The target is a single-stranded DNA-binding protein from Alphaproteobacteria.

Target sequence: MRNIAEFTLIGRVGTIKQVGKTVRVTVCANYPFKDKGGEWKDDQHWNEVTIFTKSIQDYVNEHVSKGDLVHVRGRVRQNSYERDGQRIYTVDLIGLEFGKLAQAAERPAT

Starting minibinder: GYVYLVYVYDKNGRKLVIRIDSSDPNLSDEELALLAIEYLRRNKLLGSGRFKGISDVRMRFERRRRR

The predicted pose of the binder on its target:
């Protein structure tokens, strides 16, 4: 591949919703860190993945739920549209590979 | 250090066990999953081998204390 504009996410699913002909999935990548007082804190990075491909939409709707651990790869692109004479720029994360790695944790470790 | 085990299951239910040794007592499921996926890719097990794609991969995580 001569040119690359890709993203990879491993994280937990927040919401799954139908938006027009797409399915939108939010994914939280959490980066724990230790603060100055020695306490562990979360640095949660939320990203919305847009899925255009019907077969991936079907997979997500059938197998993926909130809290699941997922692996997503795809293409990153800027997009734009006009609203009231202004050009609005957005960044799309287009999901091209989507897999459920594990269910949400439902059993406590002992 | 600490020992982490990642059990990776294919669509036929066969498992592969990946051992991860770390000084970090708090590796997350996300970090373990990343390391396991890197292992699968490095060893040509993902895509061209035992696991055809990410949708065929399931994982379970086990945390053990070092002896």
């Amino acid at each position: 591949m001569r040119n690359i504009a890709e993203f990879t996410l491993i994280g937990r699913v927040g919401t799954i919703k139908q938006v027009g002909k797409t399915v939108r999935v939010t994914v939280c990548a959490n980066y724990p860190f230790k603060d100055k007082g020695g306490e562990w804190k979360d640095d949660q990075h939320w990203n919305e993945v847009t899925i255009f491909t019907k077969s991936i939409q079907d997979y997500v709707n059938e197998h993926v739920s909130k809290g699941d651990l997922v692996h997503v790869r795809g293409r990153v692109r800027q997009n734009s549209y006009e609203r009231d004479g202004q050009r609005i720029y957005t960044v799309d994360l287009i999901g091209l590979e989507f897999g459920k790695l594990a269910q949400a944790a439902e059993r406590p470790a002992t | 250090g600490y020992v982490y085990l990642v059990y990776v299951y294919d669509k036929n239910g066969r498992k592969l066990v990946i051992r991860i040794d770390s000084s970090d007592p708090n590796l997350s499921d996300e970090e373990l999953a990343l390391l396991a996926i890197e292992y699968l890719r490095r060893n040509k097990l993902l895509g061209s081998g035992r696991f055809k794609g990410i949708s065929d991969v399931r994982m379970r995580f086990e945390r053990r204390r070092r002896r």

Every structure and binding outcome here is computed rather than measured.

The first design substitutes I to V at position 37, in the binder's first helix, where isoleucine rests against target H71. Is it predicted to bind more or less avidly than the starting design?

Result: About equally avidly. Valine still reaches H71, so the extra carbon seems dispensable. The starting design remains the incumbent, the best so far and the base for the next substitution.

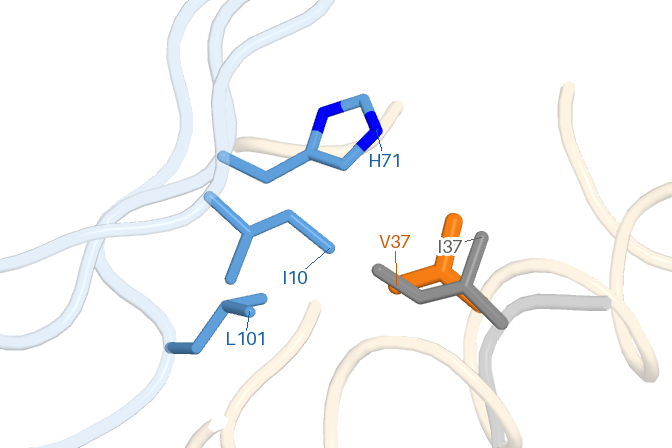
I to V at position 37, with the old side chain in gray, the new one in orange, and target I10, H71 and L101 in blue. The close-ups each come from a single predicted structure, whose polar contacts are dashed; a bond that most other predictions lack is treated as absent in the text.

On the same helix, binder L34 touches target I10. How does L to V at position 34 stack up against the incumbent?

Result: Far ahead in predicted binding, making this the new incumbent. Valine keeps the I10 contact, and binder I37 now reaches I10 too. A shorter side chain may let the helix settle closer to the target's strand.

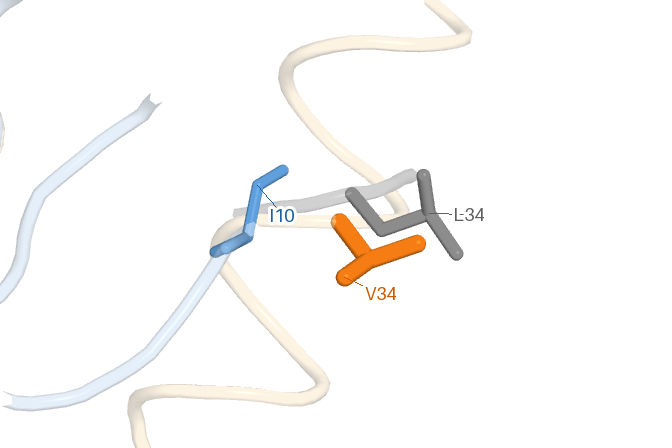
L to V at position 34, beside target I10.

Binder V57 sits in a loop and leans on target L101. Does V to R at position 57 improve predicted binding?

Result: No, it is far worse. The design has no reliable modelled placement on the target, so its contacts cannot be read. A long, charged side chain plausibly suits this greasy spot poorly.

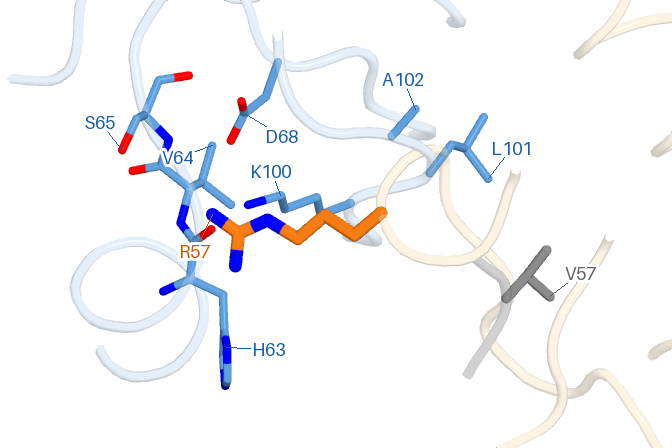
V to R at position 57, laid onto the earlier pose near target D68, K100 and L101.

The next design combines K to E at position 15, I to V at position 37 and S to Q at position 55. Binder K15, in the second strand, has no steady target contact, I37 touches target I10 and H71, and loop residue S55 grazes target Y59, F98 and G99. Should we expect more or less avid binding?

Result: About equally avid, by prediction, and the incumbent stays. V37 keeps its partners, while Q55 lies against Y59 and hydrogen-bonds to the F98 backbone. An added hydrogen bond need not bring a net gain.

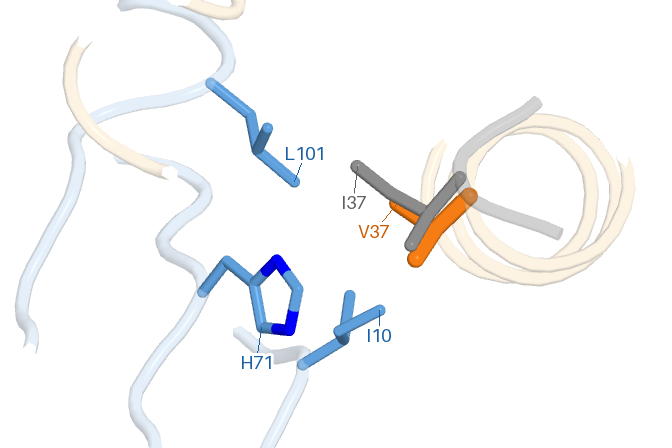
I to V at position 37, with target I10, H71 and L101.

How does V to A at position 57, shortening the side chain that meets target L101, compare with the incumbent?

Result: Far behind in the prediction, with no dependable bound arrangement. Since alanine adds neither bulk nor charge, valine's own fit against L101 probably matters.

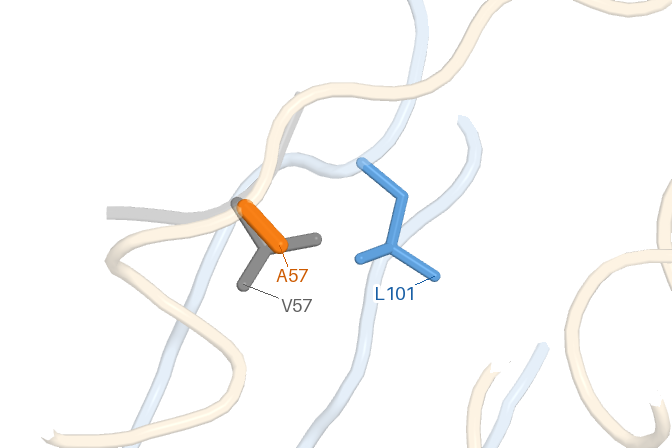
V to A at position 57, beside target L101.

Another design joins S to K at position 48, a loop site with no lasting target contact, with I to V at position 37 and S to Q at position 55. Binder I37 meets target I10 and H71, and binder S55 brushes Y59, F98 and G99. Is the combination predicted to bind better?

Result: No, about the same, so it is not kept. V37 holds its contacts, Q55 again engages Y59 and the F98 backbone, and K48 finds no steady partner.

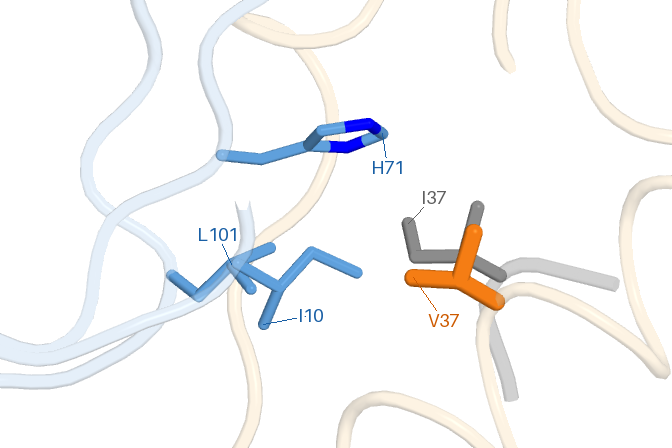
I to V at position 37, near target I10, H71 and L101.

With I to Y at position 37, an aromatic ring replaces the isoleucine lying on target I10 and H71. Is modelled binding more or less avid?

Result: Far less avid. Tyrosine touches the same residues, so the contacts alone do not explain the drop. Since isoleucine and valine are both tolerated, the ring may be too bulky.

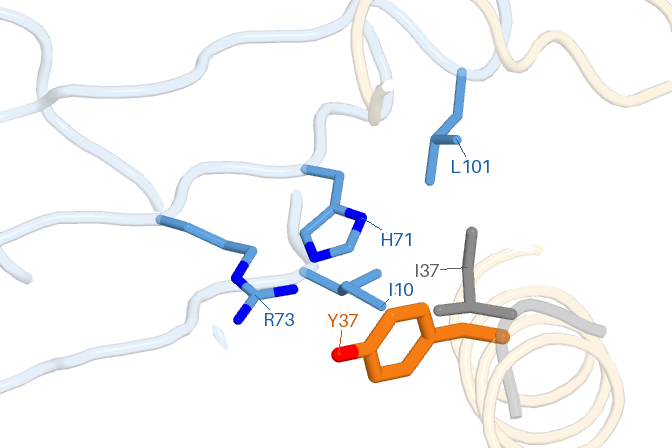
I to Y at position 37, with target I10, H71, R73 and L101.

Binder D29, in the first helix, forms a salt bridge with target R12. Where does D to I at position 29 stand against the incumbent?

Result: Ahead in predicted binding, so it joins V34 in a new incumbent. I29 trades the salt bridge for contact with target loop residues R107 and P108. Binder R60 gains a salt bridge to target E106, and binder F61 touches E106 and makes a backbone hydrogen bond to it. Binder E30 and F61 both leave target L69. Engaging the loop appears to outweigh the losses.

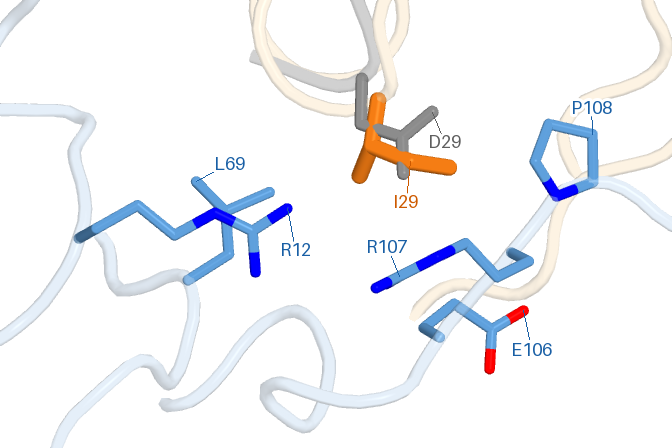
D to I at position 29, with target R12, L69, E106, R107 and P108.

Does V to M at position 57, offering target L101 a longer nonpolar partner than valine, give better computed binding?

Result: No, worse. Methionine still touches L101, but contacts shift elsewhere. Binder I29 and S55 gain target E106 and Y59, respectively, while binder I54 loses target V72 and F61 loses its hydrogen bond to E106. Position 57 seems to need valine's compact shape as well as its greasiness.

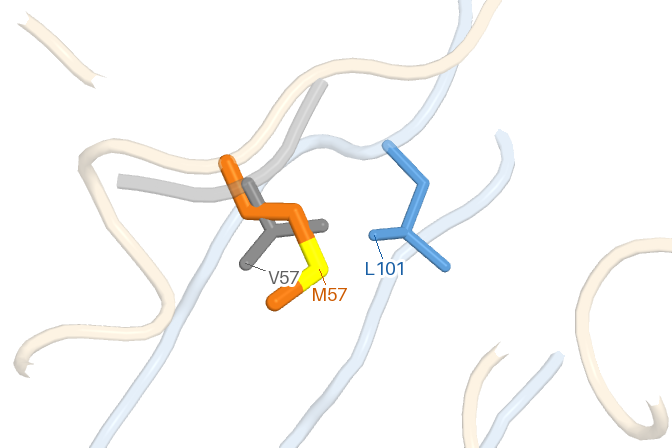
V to M at position 57, beside target L101.

Binder R58, in the third strand, only skims target Y59, K100 and L101. Is R to K at position 58 expected to make binding more or less avid?

Result: About equally avid in the model, leaving the incumbent in place. Lysine keeps the charge and lightly touches K100 and L101, so little changes.

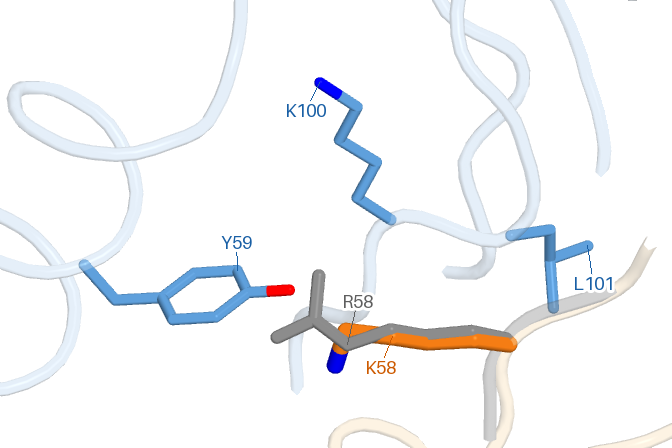
R to K at position 58, with target Y59, K100 and L101.

Now come S to P at position 48, I to E at position 54 and S to F at position 55, all loop sites. Binder S48 has no steady partner, I54 nestles against target H71, V72, R73, E97 and F98, and binder S55 grazes Y59, F98 and G99. How does this design stack up?

Result: Far behind the incumbent in predicted binding. P48 makes no steady contact, E54 only brushes F98, and F55 lies on target I56, Y59 and F98. Binder V57 also loses target L101. Giving up the nonpolar packing at 54 is a plausible cause, but this design cannot separate the substitutions.

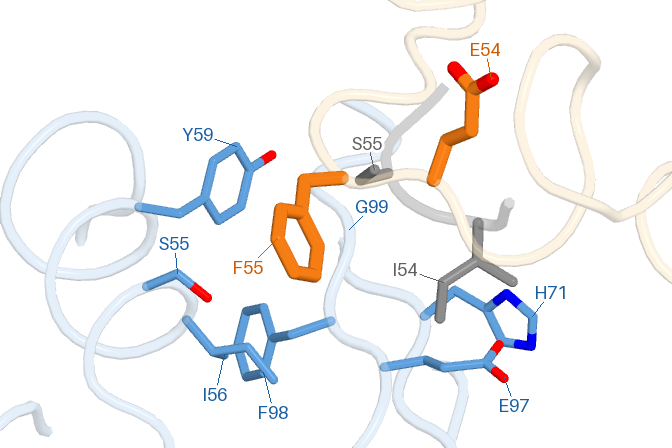
I to E at position 54 and S to F at position 55, with target I56, Y59, H71, E97 and F98.

Binder F61, in the third strand, rests on target E106 and P108, with backbone hydrogen bonds to E106 and A109. Is binding predicted to improve with F to D at position 61?

Result: No, it is far worse. Aspartate holds no steady contact, binder I29 moves from target R107 and P108 to L69, and binder R60 loses its salt bridge. The ring probably helps hold the target's loop, where a negative charge near E106 would be unwelcome.

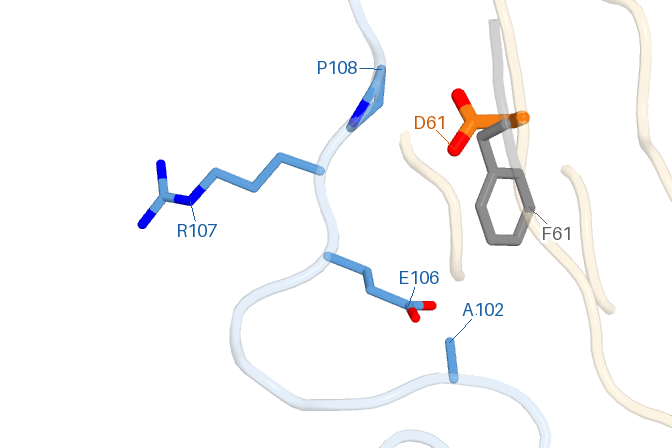
F to D at position 61, with target A102, E106, R107 and P108.

Take I to V at position 37, I to E at position 54 and S to F at position 55 together. These alter the helix contact with target I10 and H71, the packing around target V72 and F98, and a light touch on target Y59. Is predicted binding more or less avid?

Result: Far less avid. V37 keeps its partners, but E54 scarcely reaches F98, F55 sits on Y59, and binder F61 loses its hydrogen bond to target E106. V37 is tolerated in other designs, so suspicion falls on the loop pair.

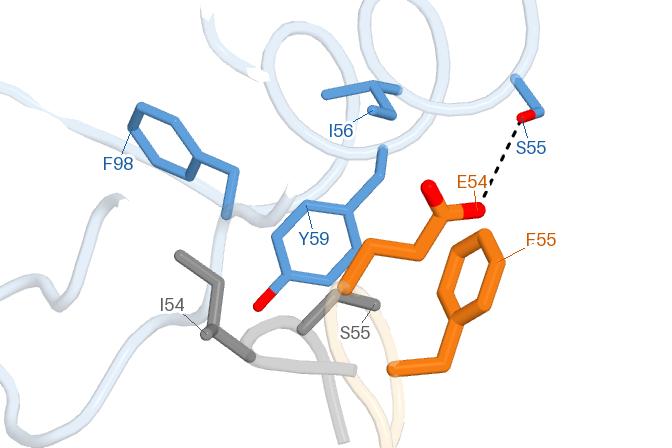
I to E at position 54 and S to F at position 55, with the old binder laid onto the new pose near target I56, Y59 and F98.

How does R to H at position 58 measure up, replacing the arginine that skims target Y59, K100 and L101?

Result: Roughly level in the prediction, and the incumbent stays. Histidine grazes K100 and L101, while binder I29 picks up target E106 and binder S55 picks up Y59. The side chain at 58 looks peripheral.

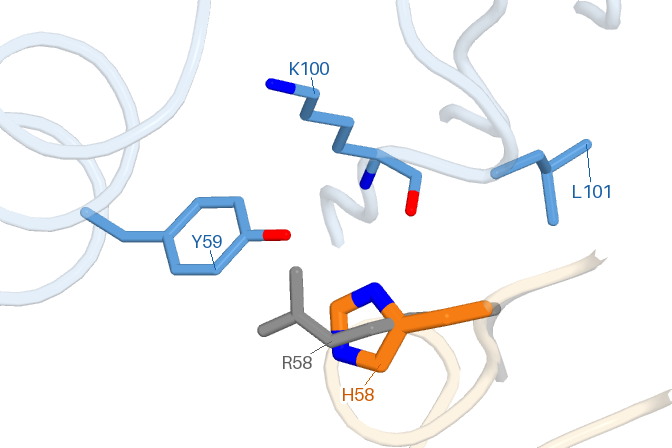
R to H at position 58, with target Y59, K100 and L101.

Binder E62, in the third strand, lies against target A109. Does E to L at position 62 give better modelled binding?

Result: No, far worse. No trustworthy placement on the target emerges, so there are no contacts to explain why.

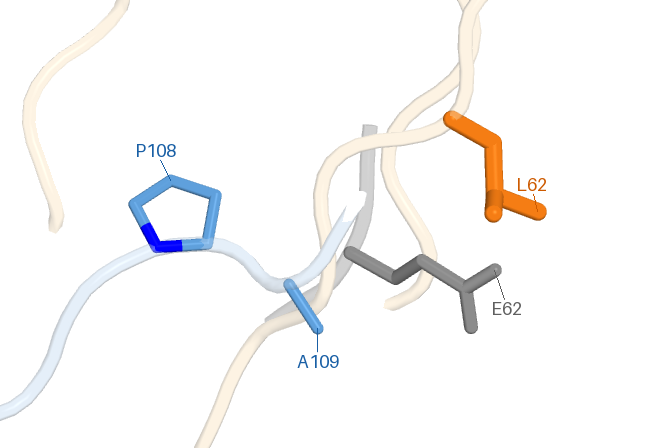
E to L at position 62, laid onto the earlier pose beside target P108 and A109.

Another design combines I to V at position 37, I to L at position 54 and E to V at position 62. In the incumbent, I37 touches target I10 and H71, I54 covers target H71, V72, R73, E97 and F98, and E62 meets target A109. Is it expected to bind more or less avidly?

Result: More avidly, by prediction, and all three substitutions enter the incumbent. Each new side chain keeps its predecessor's partners, and binder S55 settles against target Y59. Leucine may fit its patch better, and valine may suit the strand at 62 better than glutamate or leucine, as beta-branched residues often do. No single substitution can take the credit.

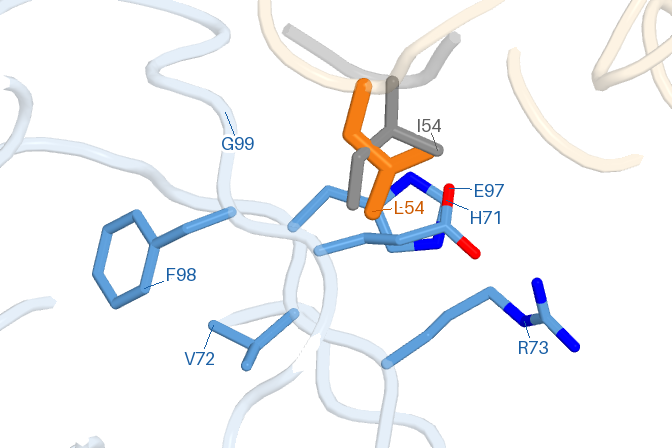
I to L at position 54, with target H71, V72, R73, E97 and F98.

Binder L54 now covers that patch, R60 barely reaches target E106, and F61 rests on target E106 and P108. Do L to Y at position 54, R to H at position 60 and F to A at position 61 together improve predicted binding?

Result: No, it is far worse. Y54 leaves the patch for target Y59, and H60 only grazes E106. A61 keeps P108 and the backbone hydrogen bond to target A109 but loses E106, while binder I29 lets go of the target's loop. Both regions appear disturbed, so the blame cannot be assigned to one substitution.

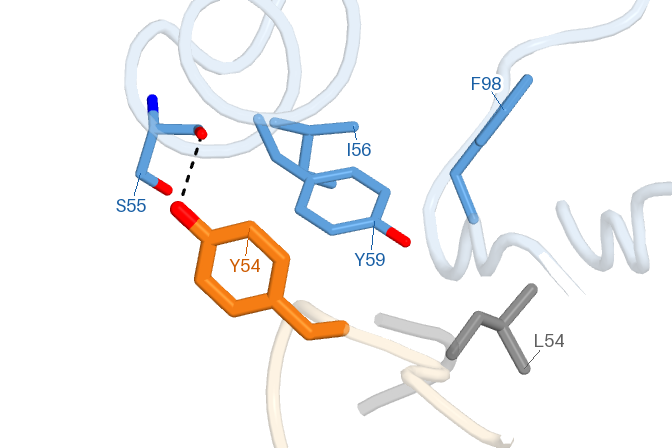
L to Y at position 54, with the old binder laid onto the new pose near target I56, Y59 and F98.

How does L to E at position 54 fare on its own, putting a charge where leucine meets target H71, V72, R73, E97 and F98?

Result: Behind the incumbent in computed binding. Glutamate forms a salt bridge with R73, but loses V72 and sits near the like-charged E97. Binder R41 also comes close to target R73. Repulsion and the cost of partly burying a charge likely outweigh the bridge.

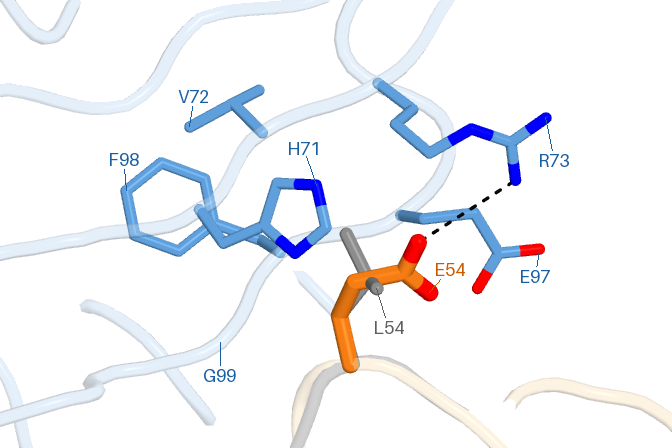
L to E at position 54, with target H71, V72, R73, E97 and F98.

Binder S55 rests against target Y59. Is S to F at position 55 predicted to make binding more or less avid?

Result: Far less avid. The ring touches target I56, Y59 and F98, but binder F61 loses target E106, and binder R41 approaches the like-charged target R73. A bulky ring may win local contacts by nudging the rest of the binder out of place.

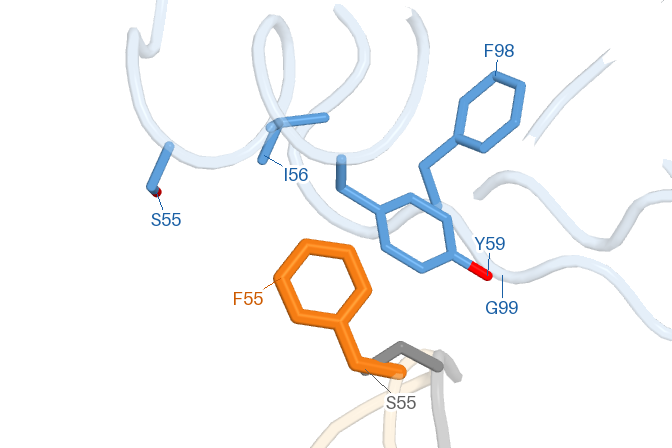
S to F at position 55, with target I56, Y59, F98 and G99.

The best design overall carries D to I at position 29, L to V at position 34, I to V at position 37, I to L at position 54 and E to V at position 62. It is predicted to bind far better than the start, with a confidently modelled interface.

Final sequence: GYVYLVYVYDKNGRKLVIRIDSSDPNLSIEELAVLAVEYLRRNKLLGSGRFKGLSDVRMRFVRRRRR

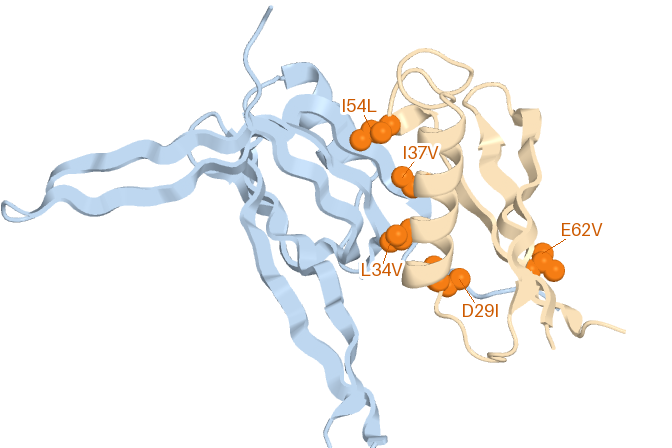
The final complex, with the target in pale blue, the binder in pale orange and side chains that differ from the start as orange spheres.

For this target, the predictions favor closely fitted nonpolar side chains. On the binder's first helix, that means valine at 34 against target I10, valine or isoleucine at 37 against I10 and H71, and isoleucine at 29 against R107 and P108, with binder E30 keeping a salt bridge to target R12. In the binder's loop, they favor leucine or isoleucine at 54 on the patch around target V72 and F98, and specifically valine at 57 on target L101. Serine or glutamine serves at 55.

Along the binder's third strand, the favored design pairs its backbone with the target's, M59 with target L101, and F61 and R63 with target A109. It keeps phenylalanine at 61 against target E106 and P108, and places valine at 62 against A109. Position 58 accepts arginine, lysine or histidine.

The predictions argue against charge at binder positions 54, 57 and 61, aromatic bulk at 37 and 55, a shorter or longer side chain at 57, and leucine at 62.